User: How does this starting design sit on its target, a response regulator receiver domain-containing protein from Balneolaceae?

Target: MERINKLKKAIHKTLLDKSSESMTVSEDNPIKVLVVDDDELTRKLIVRLLERNTKAQVTSLSNGIEGLEYIKSHYPDLVILDLMLPGMTGFEILQKMREEELLEKHTKVILVTAKSRPEDVERGFELSADEFISKPFQPQEFIVRIKKVLNKTD

Starting binder: EKLSKGELLFLFFFLFVFADEDTFAEAFREILSYILENYLDDDEDFFFEFYSFYYYYYRYYYYQ

Advisor: The binder's second helix lays Leu32, Leu36 and Leu40 against target Leu41, Lys44, Leu45 and Arg48. Binder Arg29 pairs with target Asp39, and binder Asp41 with target Arg48 and Arg52. Aromatic residues on its third helix cover target Leu45 and the loop around Pro136. All structures and binding outcomes here are computed, not measured.

User: Suppose binder Tyr56 to Phe and Tyr62 to Asp were present. Would binding be poorer?

Advisor: No, it is predicted to be about as good. Position 56 loses its contact with target Pro136, apparently at little cost, and position 62 makes no steady contact either way.

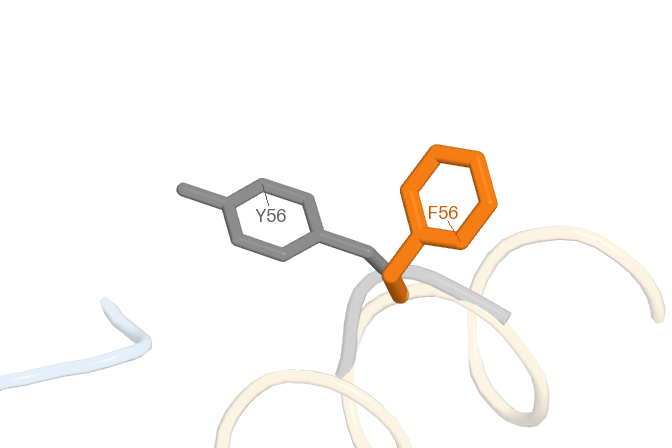
Tyr56 to Phe, with no target residue near enough to draw; close-ups show old side chains gray, new ones orange and target residues blue. Here and below, any dashes link polar atoms that lie close in one sampled model; the text counts only contacts that most of the models share.

User: Is Phe48 to His, Ser52 to Met and Tyr55 to Lys an improvement?

Advisor: No, a large predicted step backward, with no reliable placement. Phe48 and Tyr55 normally cover the target's Pro136 loop, which Ser52 only grazes. Losing that cover may be responsible.

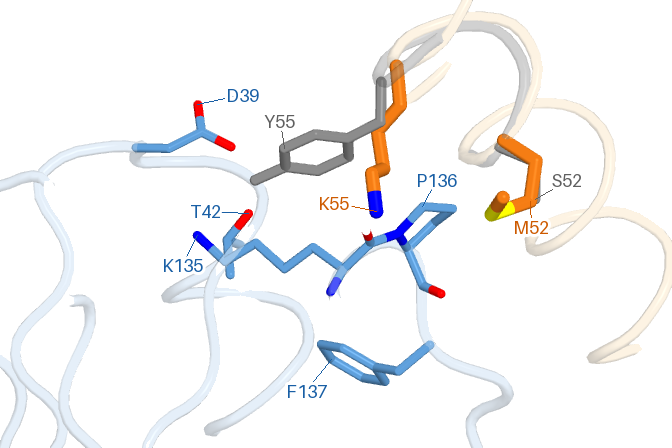
Tyr55 to Lys and Ser52 to Met, overlaid on the earlier pose near target Asp39 and Pro136.

User: Is Phe18 to Tyr, Tyr56 to Phe and Tyr61 to Phe better, worse or the same?

Advisor: About the same, by prediction. Positions 18 and 61 stay off the target, and Phe56 here keeps the contact with target Pro136, so its hydroxyl seems dispensable.

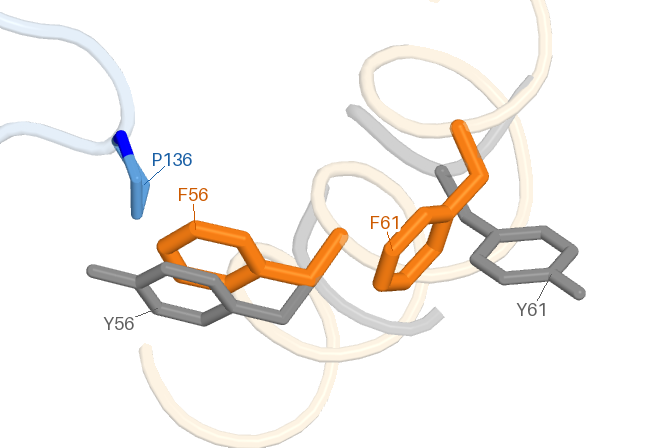
Tyr56 to Phe and Tyr61 to Phe, with target Pro136.

User: Would you expect Glu44 to Val, Tyr60 to Leu and Gln64 to Trp to help?

Advisor: No, predicted engagement seems unaffected. Val44 rests on target Pro139, which glutamate only brushes, but the other two make no steady contact. The starting design remains the running best.

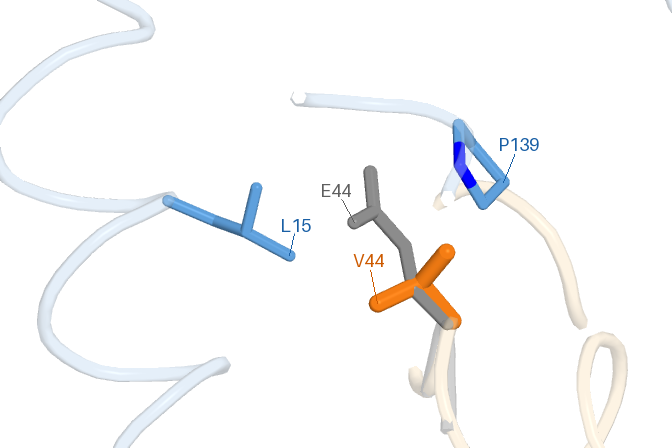
Glu44 to Val, with target Leu15 and Pro139.

User: Will the target be bound less tightly after Arg29 to Tyr and Leu40 to Asp?

Advisor: Yes, less tightly in the model, and the pose is uncertain. The replacements remove a salt bridge to target Asp39 and put a charge where leucine meets target Leu45. Either could hurt.

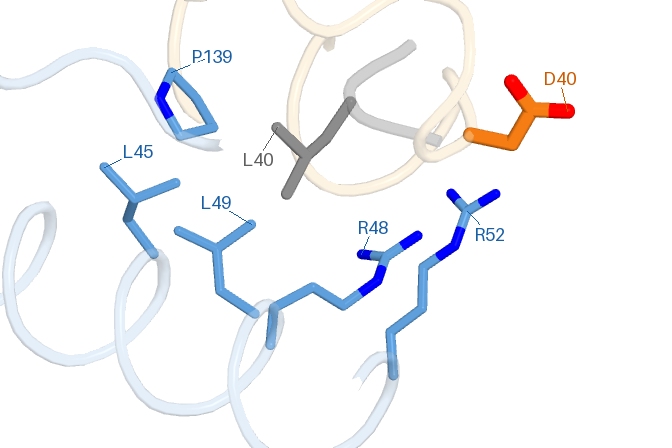
Leu40 to Asp, overlaid on the earlier pose near target Leu45 and Arg48.

User: Are Leu36 to Gln and Arg59 to Lys tolerated without loss of affinity?

Advisor: No, predicted affinity drops and no dependable pose emerges. Leu36 lies against target Lys44 and Leu45, while Arg59 has no steady partner, making polar Gln36 the likelier cause.

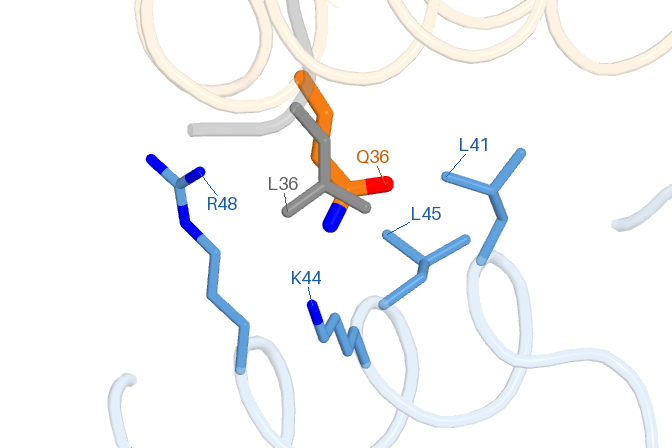
Leu36 to Gln, with target Lys44, Leu45 and Arg48.

User: Would Leu40 to Ile, Tyr54 to Phe and Tyr55 to Arg make a poorer binder?

Advisor: Yes, a poorer one is predicted, with unclear placement. Both tyrosines normally hydrogen-bond to target Asp39, and Tyr55 also covers target Pro136. Those losses, or branched Ile40 fitting differently, could explain it.

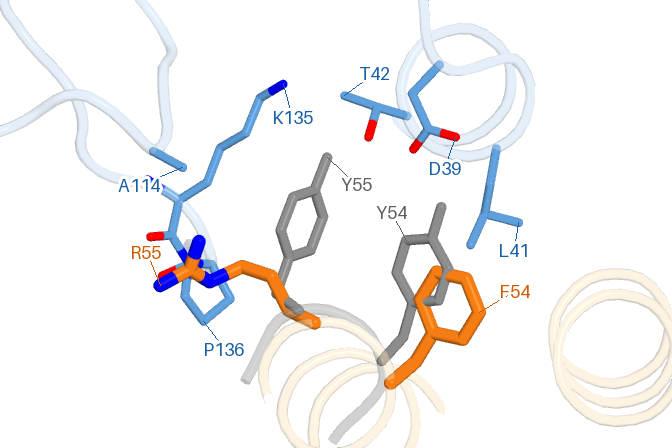
Tyr55 to Arg and Tyr54 to Phe, overlaid on the earlier pose near target Asp39 and Pro136.

User: Does Glu37 to Asp, Leu40 to Tyr and Phe48 to Tyr improve on the running best?

Advisor: Yes, it is a predicted improvement and becomes the running best. The pose shifts. Position 37 trades a backbone hydrogen bond to target Arg48 for a salt bridge with target Lys44. Tyr40 lies along target Arg48 and Arg52, whose flat charged groups suit a ring, and Tyr48 settles on target Pro139. Binder Tyr51 gains a hydrogen bond to the target's Phe137 backbone, while Tyr54 and Tyr55 lose theirs to target Asp39. The credit cannot be divided.

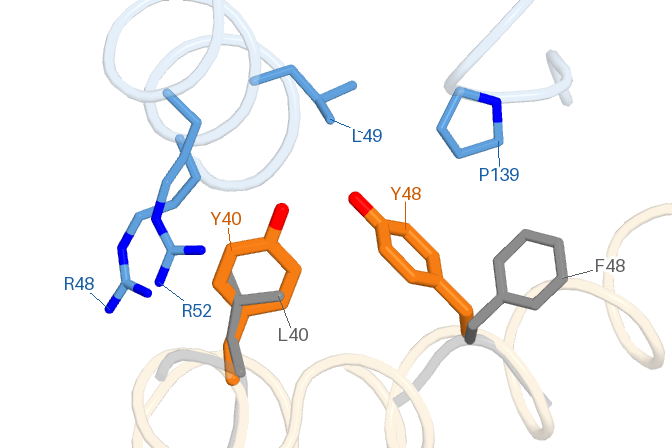
Leu40 to Tyr and Phe48 to Tyr, with target Arg48, Arg52 and Pro139.

User: How does Asp37 to Asn, Tyr54 to Asn and Tyr56 to Met compare?

Advisor: Far worse in prediction, without a trustworthy pose. Neutral Asn37 cannot form the salt bridge to target Lys44, and Asn54 removes a ring from target Pro136. Tyr56 only skims the target, so probably matters less.

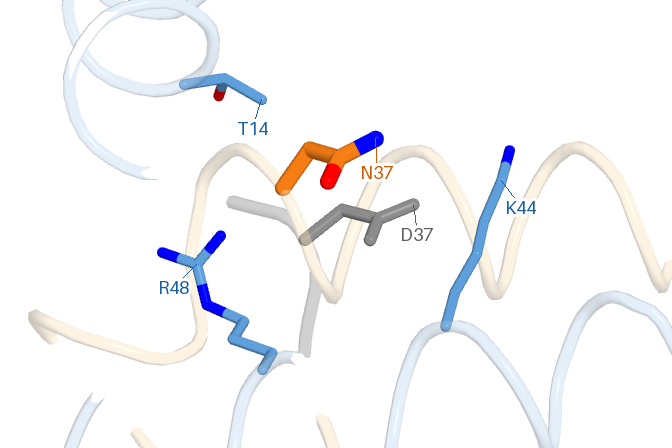
Asp37 to Asn, with target Lys44 and Arg48.

User: Should Arg29 to Tyr, Leu36 to Tyr and Glu44 to Arg help engagement?

Advisor: No, they are expected to hinder it. Salt bridges to target Asp39 and Arg52 disappear, and the binder sits differently, with bulky Tyr36 on target Leu49 and Pro139, away from leucine's site around target Leu45.

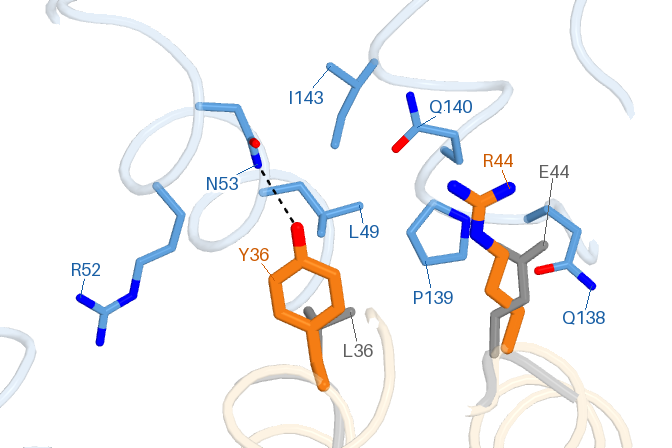
Leu36 to Tyr and Glu44 to Arg, with target Leu49, Pro139 and Gln140.

User: Does binding loosen after Asp41 to Glu and Tyr54 to His?

Advisor: Yes, the model predicts looser binding. Glu41 keeps the salt bridge to target Arg52 but loses target Arg48, which binder Asp37 picks up. His54 hardly reaches target Pro136. Side-chain length may matter at either position.

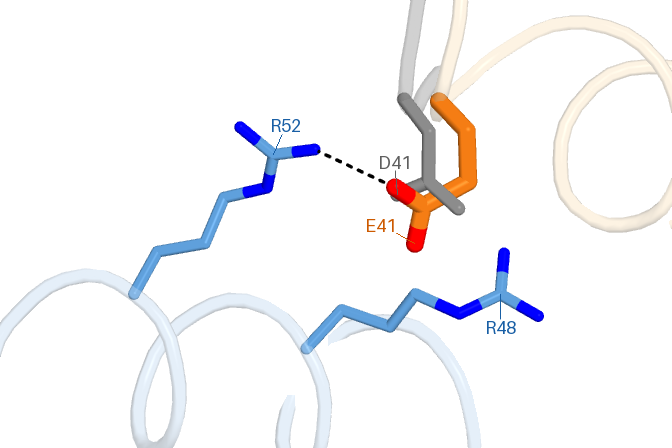
Asp41 to Glu, with target Arg48 and Arg52.

User: Are Glu44 to Ser and Tyr55 to Phe tolerated?

Advisor: Yes, with predicted affinity about unchanged, so the running best stays. Ser44 swaps a salt bridge with target Arg52 for a hydrogen bond. Phe55 still covers target Pro136 through Gln138, suggesting the ring matters more than the hydroxyl.

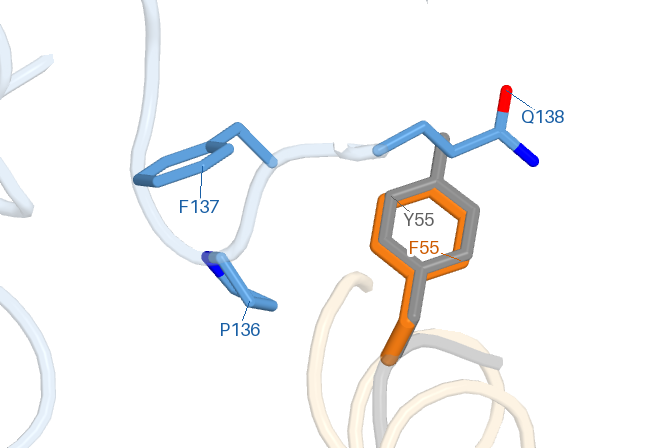
Tyr55 to Phe, with target Pro136, Phe137 and Gln138.

User: Suppose Phe13 to Glu and Ser33 to Val were present. Would the binder be poorer?

Advisor: No, it is predicted to be better, and both carry forward. Val33 gives up serine's hydrogen bond to target Lys44 and nestles against target Glu40 and Leu41, and binder Tyr54 also reaches that leucine. This added nonpolar contact plausibly helps, though binder Asp37 nears like-charged target Glu40. Position 13 stays off the interface, but its contribution is not isolated.

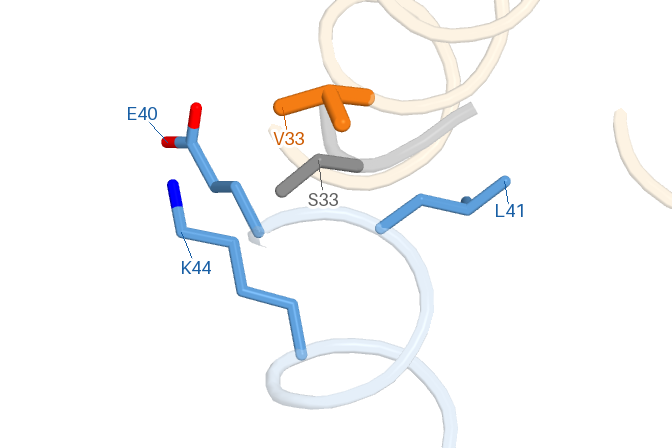
Ser33 to Val, with target Glu40, Leu41 and Lys44.

User: Is Tyr48 to Trp with Tyr55 to Thr an improvement?

Advisor: No, a predicted step backward. Trp48 adds contact with target Leu45 and Leu49, but Thr55 keeps only Pro136 of the target loop, and binder Tyr56 and Arg59 lose hydrogen bonds there. The lost loop contact may outweigh the gain.

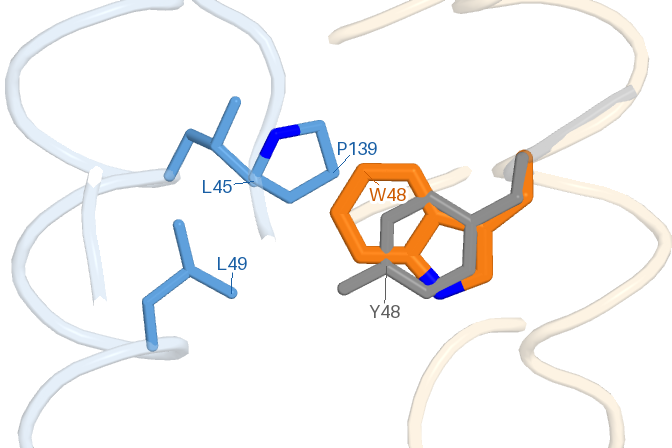
Tyr48 to Trp, with target Leu45, Leu49 and Pro139.

User: Is Asn38 to Glu, Tyr48 to Ile and Tyr55 to Ser better, worse or the same?

Advisor: Much worse, as modelled. Ile48 scarcely meets target Pro139, Ser55 loses target Phe137 and Gln138, and the same loop hydrogen bonds vanish. Position 38 makes no steady contact, pointing toward the missing rings.

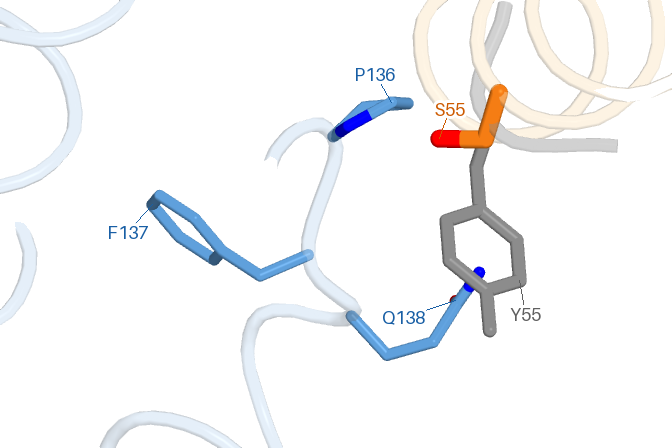
Tyr55 to Ser, with target Pro136, Phe137 and Gln138.

User: Would you expect Val33 to Ala, Leu36 to Glu and Tyr48 to Val to help?

Advisor: No, they should hinder engagement greatly, and the predicted pose is unreliable. Side chains touching target Leu41 and Pro139 shrink, and a charge replaces the leucine against target Leu45, probably undermining the nonpolar contact.

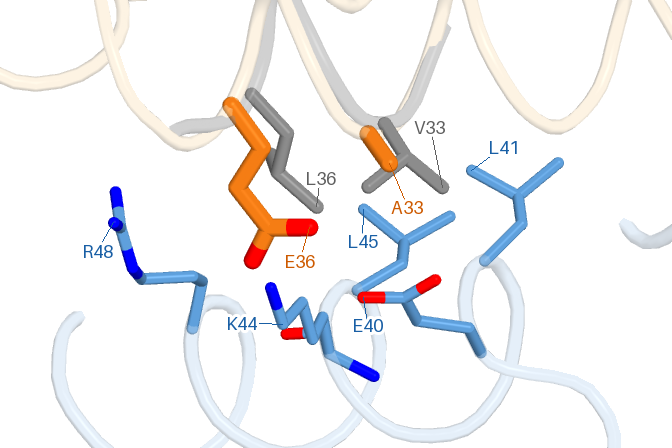
Leu36 to Glu and Val33 to Ala, overlaid on the earlier pose near target Leu41 and Leu45.

User: Is the target held less tightly after Val33 to Gln, Tyr40 to Gln and Asp41 to Val?

Advisor: Yes, far less tightly by prediction, with no settled pose. Position 33 turns polar beside target Leu41, and target Arg48 loses both a ring and an acidic partner. Any of these could contribute.

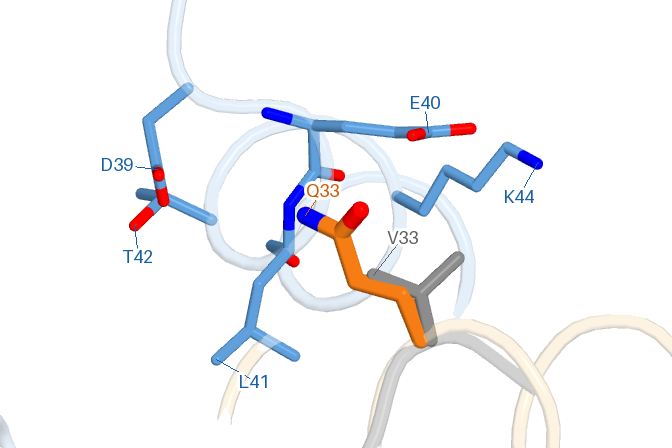
Val33 to Gln, overlaid on the earlier pose near target Glu40 and Leu41.

User: Are Ala25 to Arg, Arg29 to Lys and Tyr58 to Met tolerated?

Advisor: Yes, and predicted affinity even improves, so all are kept. Lys29 forms a salt bridge with target Asp39, which Arg29 only grazes in the preceding design. Met58 stays on target Pro136, and Arg25 makes no steady contact. The pose shifts, bringing binder Tyr62 onto target Ala114, Lys135 and Pro136, while Tyr54 leaves that proline. No replacement earns the credit alone.

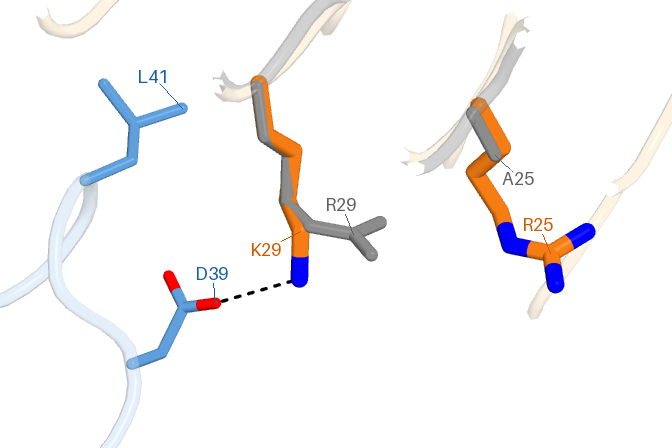
Arg29 to Lys and Ala25 to Arg, with target Asp39 and Leu41.

User: Which design is best overall?

Advisor: That one, predicted to bind far better than the start, with a confidently modelled interface: EKLSKGELLFLFEFLFVFADEDTFREAFKEILVYILDNYYDDDEDFFYEFYSFYYYYMRYYYYQ

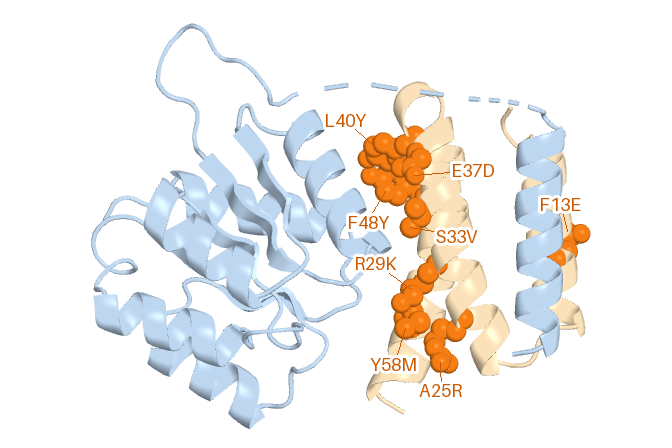
The final complex, with the target pale blue, the binder pale orange and side chains changed from the start as orange spheres.

User: What does this target want from a binder?

Advisor: The predictions favor a nonpolar center, with binder Leu32, Val33, Leu36, Phe47 and Tyr54 over target Leu41 and Leu45. Around it they favor matched charges: binder Lys29 for target Asp39, Asp37 for target Lys44, and Asp41 beside the Tyr40 ring for target Arg48 and Arg52. The target's stretch from Lys135 to Pro139 suits aromatic rings at binder positions 48, 51, 55 and 62.

They disfavor polar or bulky residues at binder position 36, smaller side chains at 48, 54 or 55, and removal of the acids at 37 and 41, while 44 and 56 are more forgiving. Because replacements come in groups, each single-position preference remains an inference.